# Shaping an antibody interface against UPF0201 protein AC479_01890

The starting design is an antibody Fv that sits across the strands and neighbouring loops of UPF0201 protein AC479_01890, from Candidatus Bathyarchaeota. All structures and binding changes here come from a model's assessment of each variant's interface, and none is measured.

Target: MDEVTVFIQAEIKSTESEEKVNSAIMNVFGDINTIIDSINESKILKCKLKGRESLFRFKDMLRLDRIRDASRKALLKCIVGNKIVFFLNKQVAFVNHVSFSEEVSESPLGPIRVEIHSDNPKSLINWLAPKKIKSGD

Starting design: VH: QVQLVQSGAEVKKPGASVKVSCKASGYTFTYHDINWMRQAPGQGLEWMGWIDPLVGKATYADKFQGRVTFTLDTSISTAYMELSRLRSDDTAVYYCARPNLFDESALEYWGQGTLVTVSS VL: DVVMTQSPLSLPVTLGQPASISCRSSQSLQSYHGSNYLHWYLQKPGQSPQLLIYLASRRASGVPDRFSGSGSGTDFTLKISRVEAEDVGVYYCMQTFQDPHTFGQGTKLEIK

Computed backbone of the complex, before any changes:
Amino acid sequence: MDEVTVFIQAEIKSTESEEKVNSAIMNVFGDINTIIDSINESKILKCKLKGRESLFRFKDMLRLDRIRDASRKALLKCIVGNKIVFFLNKQVAFVNHVSFSEEVSESPLGPIRVEIHSDNPKSLINWLAPKKIKSGD
Amino acid sequence: QVQLVQSGAEVKKPGASVKVSCKASGYTFTYHDINWMRQAPGQGLEWMGWIDPLVGKATYADKFQGRVTFTLDTSISTAYMELSRLRSDDTAVYYCARPNLFDESALEYWGQGTLVTVSS
Amino acid sequence: DVVMTQSPLSLPVTLGQPASISCRSSQSLQSYHGSNYLHWYLQKPGQSPQLLIYLASRRASGVPDRFSGSGSGTDFTLKISRVEAEDVGVYYCMQTFQDPHTFGQGTKLEIK
């Protein structure tokens, strides 16, 4: 059984509301418990989840936003060993959509960092964003 | 304040086993992996693997597969590394380490090290 | 396994002068989004390793700004702009792009 672990974090900039950053993460990953750590006056919102069920909302958003093909290609490139490491646009997540970002975001607010541990990252990605067949999904 | 405190030095004979502890404090134990490294006297660092404390899943470097076991006691925020069938070339300082907040592969917090000496 | 090769292995330096350490990997450590999974550690005599630089160029917390890292792909450099007595020790690069994670051989920095 693939024992998936999902680690999610985002910096809370001094100009941001903790509630808005938390909402951005919850929009993508559902109702989850988060922790805030402080380092040198910076705040980091963190969450660690287990199981594929923790990714159900993210999977649904890729389908509903009709970005499964693009997302699958992007996620495959984000494999690092037994991990998938990718970044989401925080502002897009806040308005309940998914947009992949760079690690050093052009946005001054920074990205949401997602790290998924899986024994079979390719299989997990195919489950998250299955290839679309034209006869209907 | 994040701290990793390891058990004391050990002297073992070939063929025995050793179990090194690593007690974590100053953070939520299940939120960060524990990595294990070793360093033979006068030599460089060698990665042995890591364990995810949330699910108890360990990954071992192939070299140690079958001889090393990583375990946990989450009630006391402690990780353990057990190395069996010890040989003289297992004499080393063993380290546990935890990643920094920004990248789960960058090991920012290290234990003080545990010297294991294997001699007949 | 990814082989990490450091040069030089021994680095005598005069106090106040710059120092530079090279690290080369047998394959690219760069992910699609541009991150380089290469980290630098200093092990001072009798101490545990301490993280200096992560992801090739990011300074770890509490590390002085005289330390800087650069490079991408397979070639990486750690620079010390002005060596101080407390910088003595062995410097290691480490890749975490691929399992098993591997270290370079180490570079021993000494004051002349």

The prefixes H: and L: mark the antibody's heavy and light chains, each numbered sequentially. Residues without a prefix belong to the target.

The first two heavy-chain loops cover a lysine-rich strand carrying Lys46, Lys48 and Lys50. The third, CDR-H3, reaches Phe7, Gln9, Ile44 and Arg113, while the light chain rests on Lys77, Val80 and Glu103. Each round modifies the best design so far, the current lead, and is compared with it.

## The heavy-chain loops and their light-chain neighbours

Round 1 swaps H:glutamate 104 to leucine in CDR-H3 and L:phenylalanine 97 to tyrosine in CDR-L3. The glutamate lies against Phe7 and Glu115, and the phenylalanine against Val80. The pair comes out ahead in the prediction and becomes the current lead. Both new residues keep those partners. Leucine plausibly suits the Phe7 ring and removes a negative charge beside Glu115, though either swap could account for the gain.

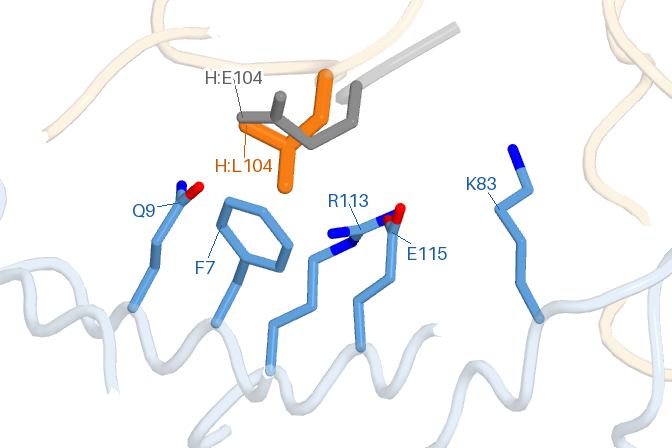
H:glutamate 104 to leucine near Phe7 and Glu115, with the old side chain gray, the new one orange and target residues blue. Dashes in these pictures mark polar contacts in a single prediction; only those that persist from model to model count as bonds in the text.

Round 2 combines H:tyrosine 31 to glutamine in CDR-H1 with H:leucine 54 to tryptophan in CDR-H2. The tyrosine covers Ile35, Lys46 and Cys47, and the leucine meets Lys48 and Leu49. Computed binding goes down, so neither swap stays. Glutamine retains only Ile35, while tryptophan touches Lys48 and Lys50. Losing the tyrosine ring along the strand may explain part of the cost.

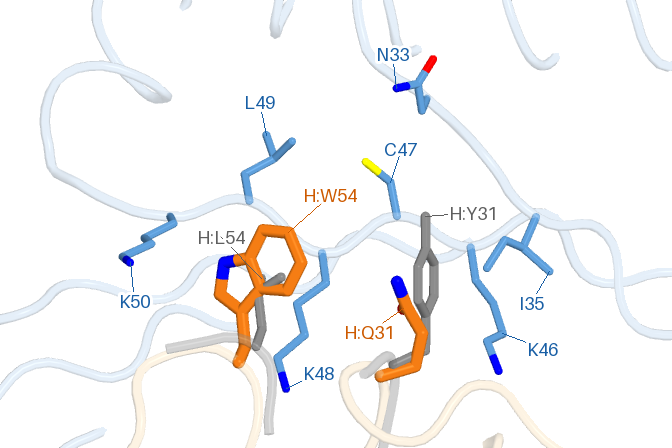
H:tyrosine 31 to glutamine and H:leucine 54 to tryptophan, with Ile35 and the stretch from Lys46 to Lys50.

Round 3 changes H:leucine 54 to aspartate and, in CDR-L1, L:tyrosine 32 to lysine. The leucine contacts Lys48 and Leu49, and the tyrosine Lys77. The result is a large predicted loss, and both are dropped. Aspartate forms a salt bridge with Lys50, but H:Asp33 loses its bridge to Lys48 and H:Tyr31 leaves Lys46. L:Lys32 still touches Lys77, which may repel it. A new salt bridge need not repay disruption elsewhere.

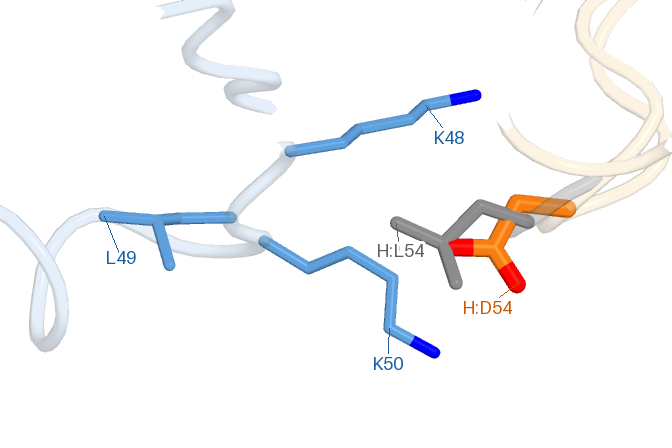
H:leucine 54 to aspartate beside Lys48, Leu49 and Lys50.

## CDR-H3 and the Val80 patch

Round 4 swaps H:leucine 101 to aspartate. The leucine lies among Asp37, Ile39 and Lys46, with a backbone hydrogen bond to Gln9. This variant is expected to be a stronger binder and is carried forward. Aspartate keeps Gln9 and Ile39 and adds a salt bridge to Lys46, while H:Asp103 gains a backbone hydrogen bond to Arg113. These attractions apparently outweigh the like charge of nearby Asp37.

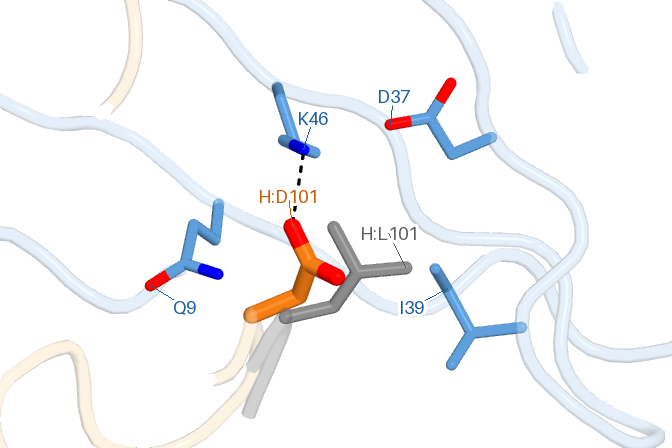
H:leucine 101 to aspartate among Gln9, Asp37, Ile39 and Lys46.

Round 5 tries H:leucine 104 to valine, where leucine now touches Phe7, Gln9 and Glu115. It falls behind in the prediction, and leucine stays. Valine keeps Phe7 and Glu115 but seems too short to reach Gln9. Elsewhere, L:His33 loses Cys78 and Glu102, and H:Asp103 trades its backbone bond to Arg113 for a salt bridge.

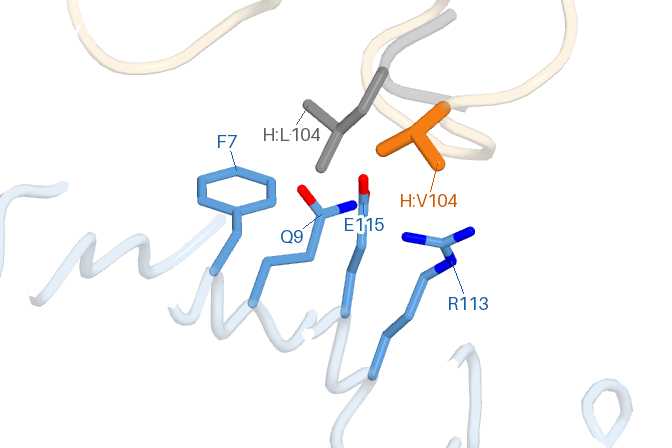
H:leucine 104 to valine, with Phe7, Gln9, Arg113 and Glu115.

Round 6 changes L:tyrosine 37 to phenylalanine, at a CDR-L1 position resting on Val80. Computed binding drops, so the current lead stands. Phenylalanine finds no lasting target contact, and H:Asp103 makes the same trade at Arg113. Since only a hydroxyl is removed, that group may help position the ring or its loop.

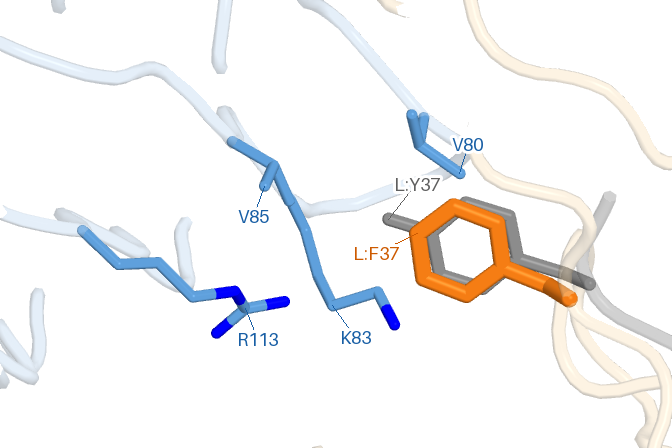
L:tyrosine 37 to phenylalanine near Val80, Lys83 and Val85.

## The edges of the interface

Round 7 pairs H:threonine 28 to aspartate in CDR-H1 with H:valine 55 to isoleucine in CDR-H2. The threonine grazes Ile35, and the valine sits against Thr5 and Lys50. A predicted gain makes this the current lead. Aspartate remains peripheral, whereas isoleucine keeps both partners and also reaches Glu3. H:Tyr31 leaves Ile35 and gains a backbone hydrogen bond to Lys48. Isoleucine's extra carbon offers a likely explanation, but its effect is not isolated.

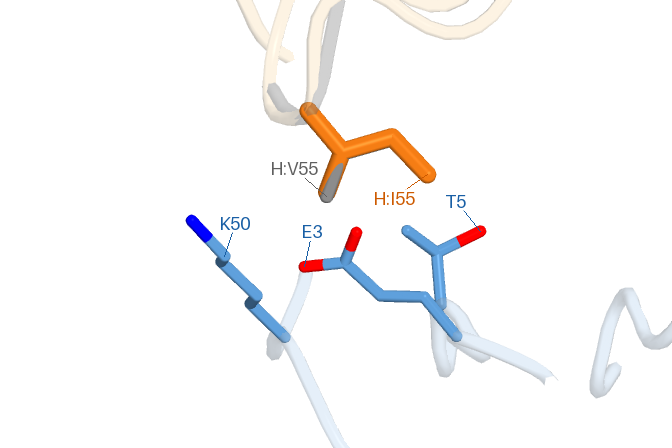
H:valine 55 to isoleucine beside Glu3, Thr5 and Lys50.

Round 8 swaps L:glutamine 98 to asparagine in CDR-L3, where glutamine only brushes Gly81. Predicted binding is essentially unchanged, and glutamine is retained. The shorter amide touches Gly81 just as lightly, suggesting that this position contributes little.

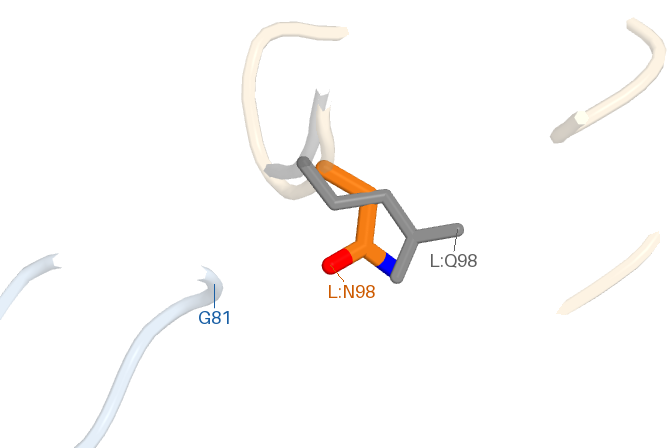
L:glutamine 98 to asparagine next to Gly81.

## The surface around Phe7 and Glu115

Round 9 changes H:leucine 104 to phenylalanine, at the contact with Phe7, Gln9 and Glu115. The variant is expected to be a weaker binder and is set aside. The ring meets the same residues, while H:Ile55 loses Thr5 and H:Asp103 gains a salt bridge to Arg113. These contacts offer no clear explanation, though the bulkier, flatter side chain may fit less well.

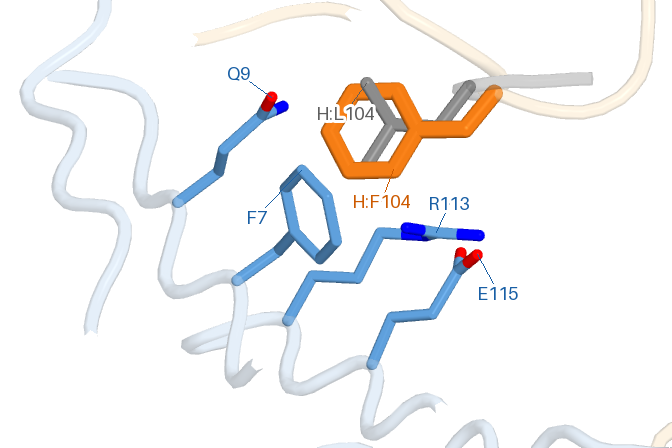
H:leucine 104 to phenylalanine among Phe7, Gln9 and Glu115.

Round 10 takes H:leucine 104 to serine, starting from those same contacts. It comes out behind in the prediction, leaving leucine in place. Serine hydrogen-bonds to Lys83 and Glu115 but gives up leucine's packing. H:Tyr31 loses Phe7, and H:Asp103 bridges to Arg113 while approaching the like-charged Glu115. The polar bonds probably cannot replace nonpolar coverage here.

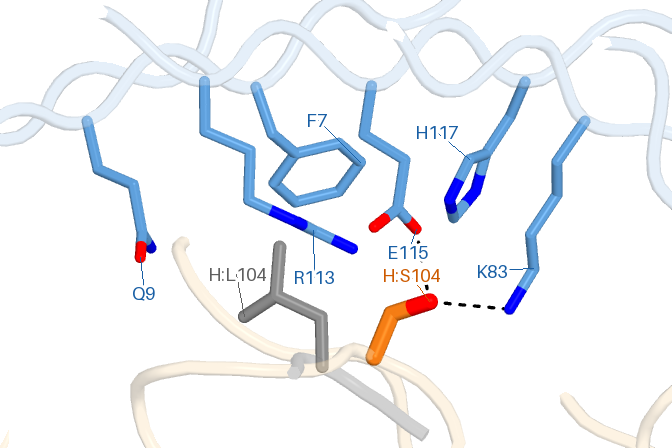
H:leucine 104 to serine, with Phe7, Gln9, Lys83 and Glu115.

## The light chain at Glu103 and Lys83

Round 11 combines L:arginine 58 to tyrosine in CDR-L2 with L:threonine 96 to tryptophan in CDR-L3. The arginine forms a salt bridge with Glu103, and the threonine skims Lys83. Computed binding goes down, and the pair is discarded. Tyrosine has no stable partner, and tryptophan only grazes Val80 and Lys83. The likely cost is a charge pair lost with little in return.

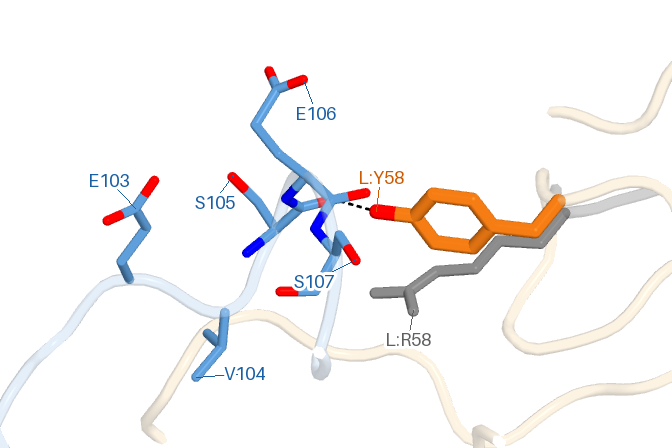
L:arginine 58 to tyrosine beside the stretch from Glu103 to Ser107.

## The lysine-rich strand

Round 12 swaps H:tyrosine 31 to methionine. The tyrosine spans Phe7, Lys46, Cys47 and Lys48, with a backbone hydrogen bond to Lys48. The swap brings a predicted loss and is not kept. Methionine touches Phe7, Ile35 and Lys46 but releases Cys47 and Lys48. Although H:Asp28 and H:His32 gain contacts, a flexible chain seems a poor substitute for the broad ring.

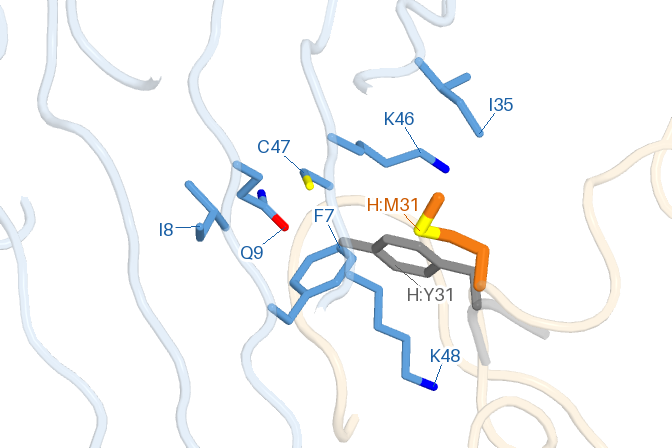
H:tyrosine 31 to methionine near Phe7, Ile35, Lys46, Cys47 and Lys48.

Round 13 changes H:leucine 54 to tyrosine and H:isoleucine 55 to threonine. The leucine rests on Lys48 and Lys50, and the isoleucine on Glu3, Thr5 and Lys50. Weaker binding is predicted, so the current lead holds. Tyrosine adds Leu49, but threonine keeps only Lys50. Reduced packing by the smaller, polar threonine may be responsible, though tyrosine could contribute.

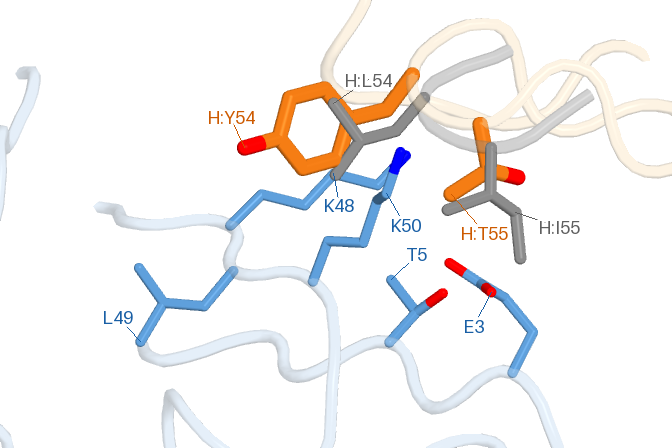
H:leucine 54 to tyrosine and H:isoleucine 55 to threonine, with Glu3, Thr5, Lys48, Leu49 and Lys50.

Round 14 pairs H:tyrosine 31 to leucine with H:leucine 54 to histidine. Both old residues touch Lys48, with the tyrosine also covering Phe7, Lys46 and Cys47, and the leucine Lys50. Computed binding falls sharply, and neither swap is adopted. The model cannot place this variant reliably, so its contacts cannot explain the result. Disturbing two supports on one strand is a possible cause.

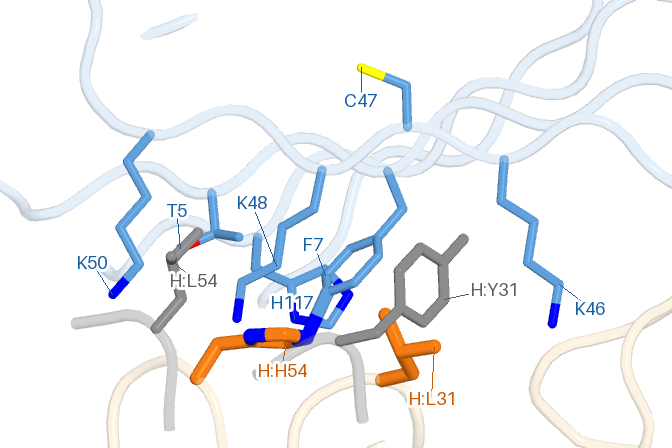
H:tyrosine 31 to leucine and H:leucine 54 to histidine, with Phe7, Lys46, Lys48 and Lys50.

## CDR-H3 at Ile44 and Arg113

Round 15 swaps H:phenylalanine 102 to tyrosine and H:aspartate 103 to isoleucine. The ring lies on Ile39 and Ile44, and the aspartate has a backbone hydrogen bond to Arg113. The pair comes out behind in the prediction and is dropped. Tyrosine preserves the ring's contacts, but isoleucine scarcely reaches Arg113. Losing that polar interaction is a plausible reason, although the added hydroxyl may also matter.

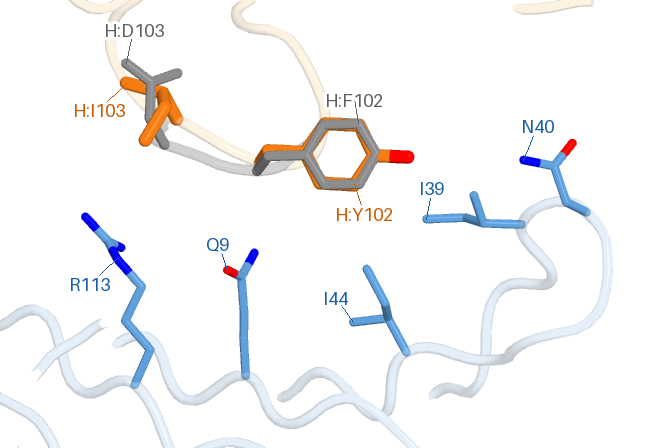
H:phenylalanine 102 to tyrosine and H:aspartate 103 to isoleucine near Ile39, Ile44 and Arg113.

## The whole interface

The best design overall emerges from round 7. It carries H:Leu104 and L:Tyr97 from round 1, H:Asp101 from round 4, and its own H:Asp28 and H:Ile55. It is expected to be a much stronger binder than the start, with a confidently modelled interface.

Final design: VH: QVQLVQSGAEVKKPGASVKVSCKASGYDFTYHDINWMRQAPGQGLEWMGWIDPLIGKATYADKFQGRVTFTLDTSISTAYMELSRLRSDDTAVYYCARPNDFDLSALEYWGQGTLVTVSS VL: DVVMTQSPLSLPVTLGQPASISCRSSQSLQSYHGSNYLHWYLQKPGQSPQLLIYLASRRASGVPDRFSGSGSGTDFTLKISRVEAEDVGVYYCMQTYQDPHTFGQGTKLEIK

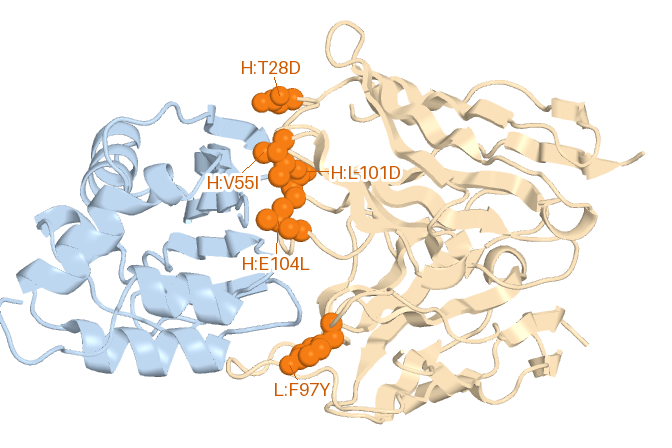
The final complex, with the target pale blue, the binder pale orange and side chains that differ from the start as orange spheres.

Along the lysine-rich strand, the predictions favor a mix of charge and packing, which suits lysine's charged tip and hydrocarbon stem. H:Asp101 pairs with Lys46 and H:Asp52 with Lys48, while aromatic H:Tyr31 and aliphatic H:Leu54 and H:Ile55 cover the strand. Evidence for the last two comes only from paired swaps.

In CDR-H3, the predictions favor a medium-sized nonpolar residue against Phe7, with H:Leu104 ahead of valine, phenylalanine and serine. The preferred loop also keeps the H:Phe102 ring on Ile39 and Ile44, and polar H:Asp103 at Arg113. On the light chain, the favored arrangement retains L:Tyr37, hydroxyl included, on Val80 and positive L:Arg58 opposite Glu103.

The predictions argue against removing the H:Tyr31 ring, giving up an established charge pair for bulk, and trading well-fitted packing for a new polar contact.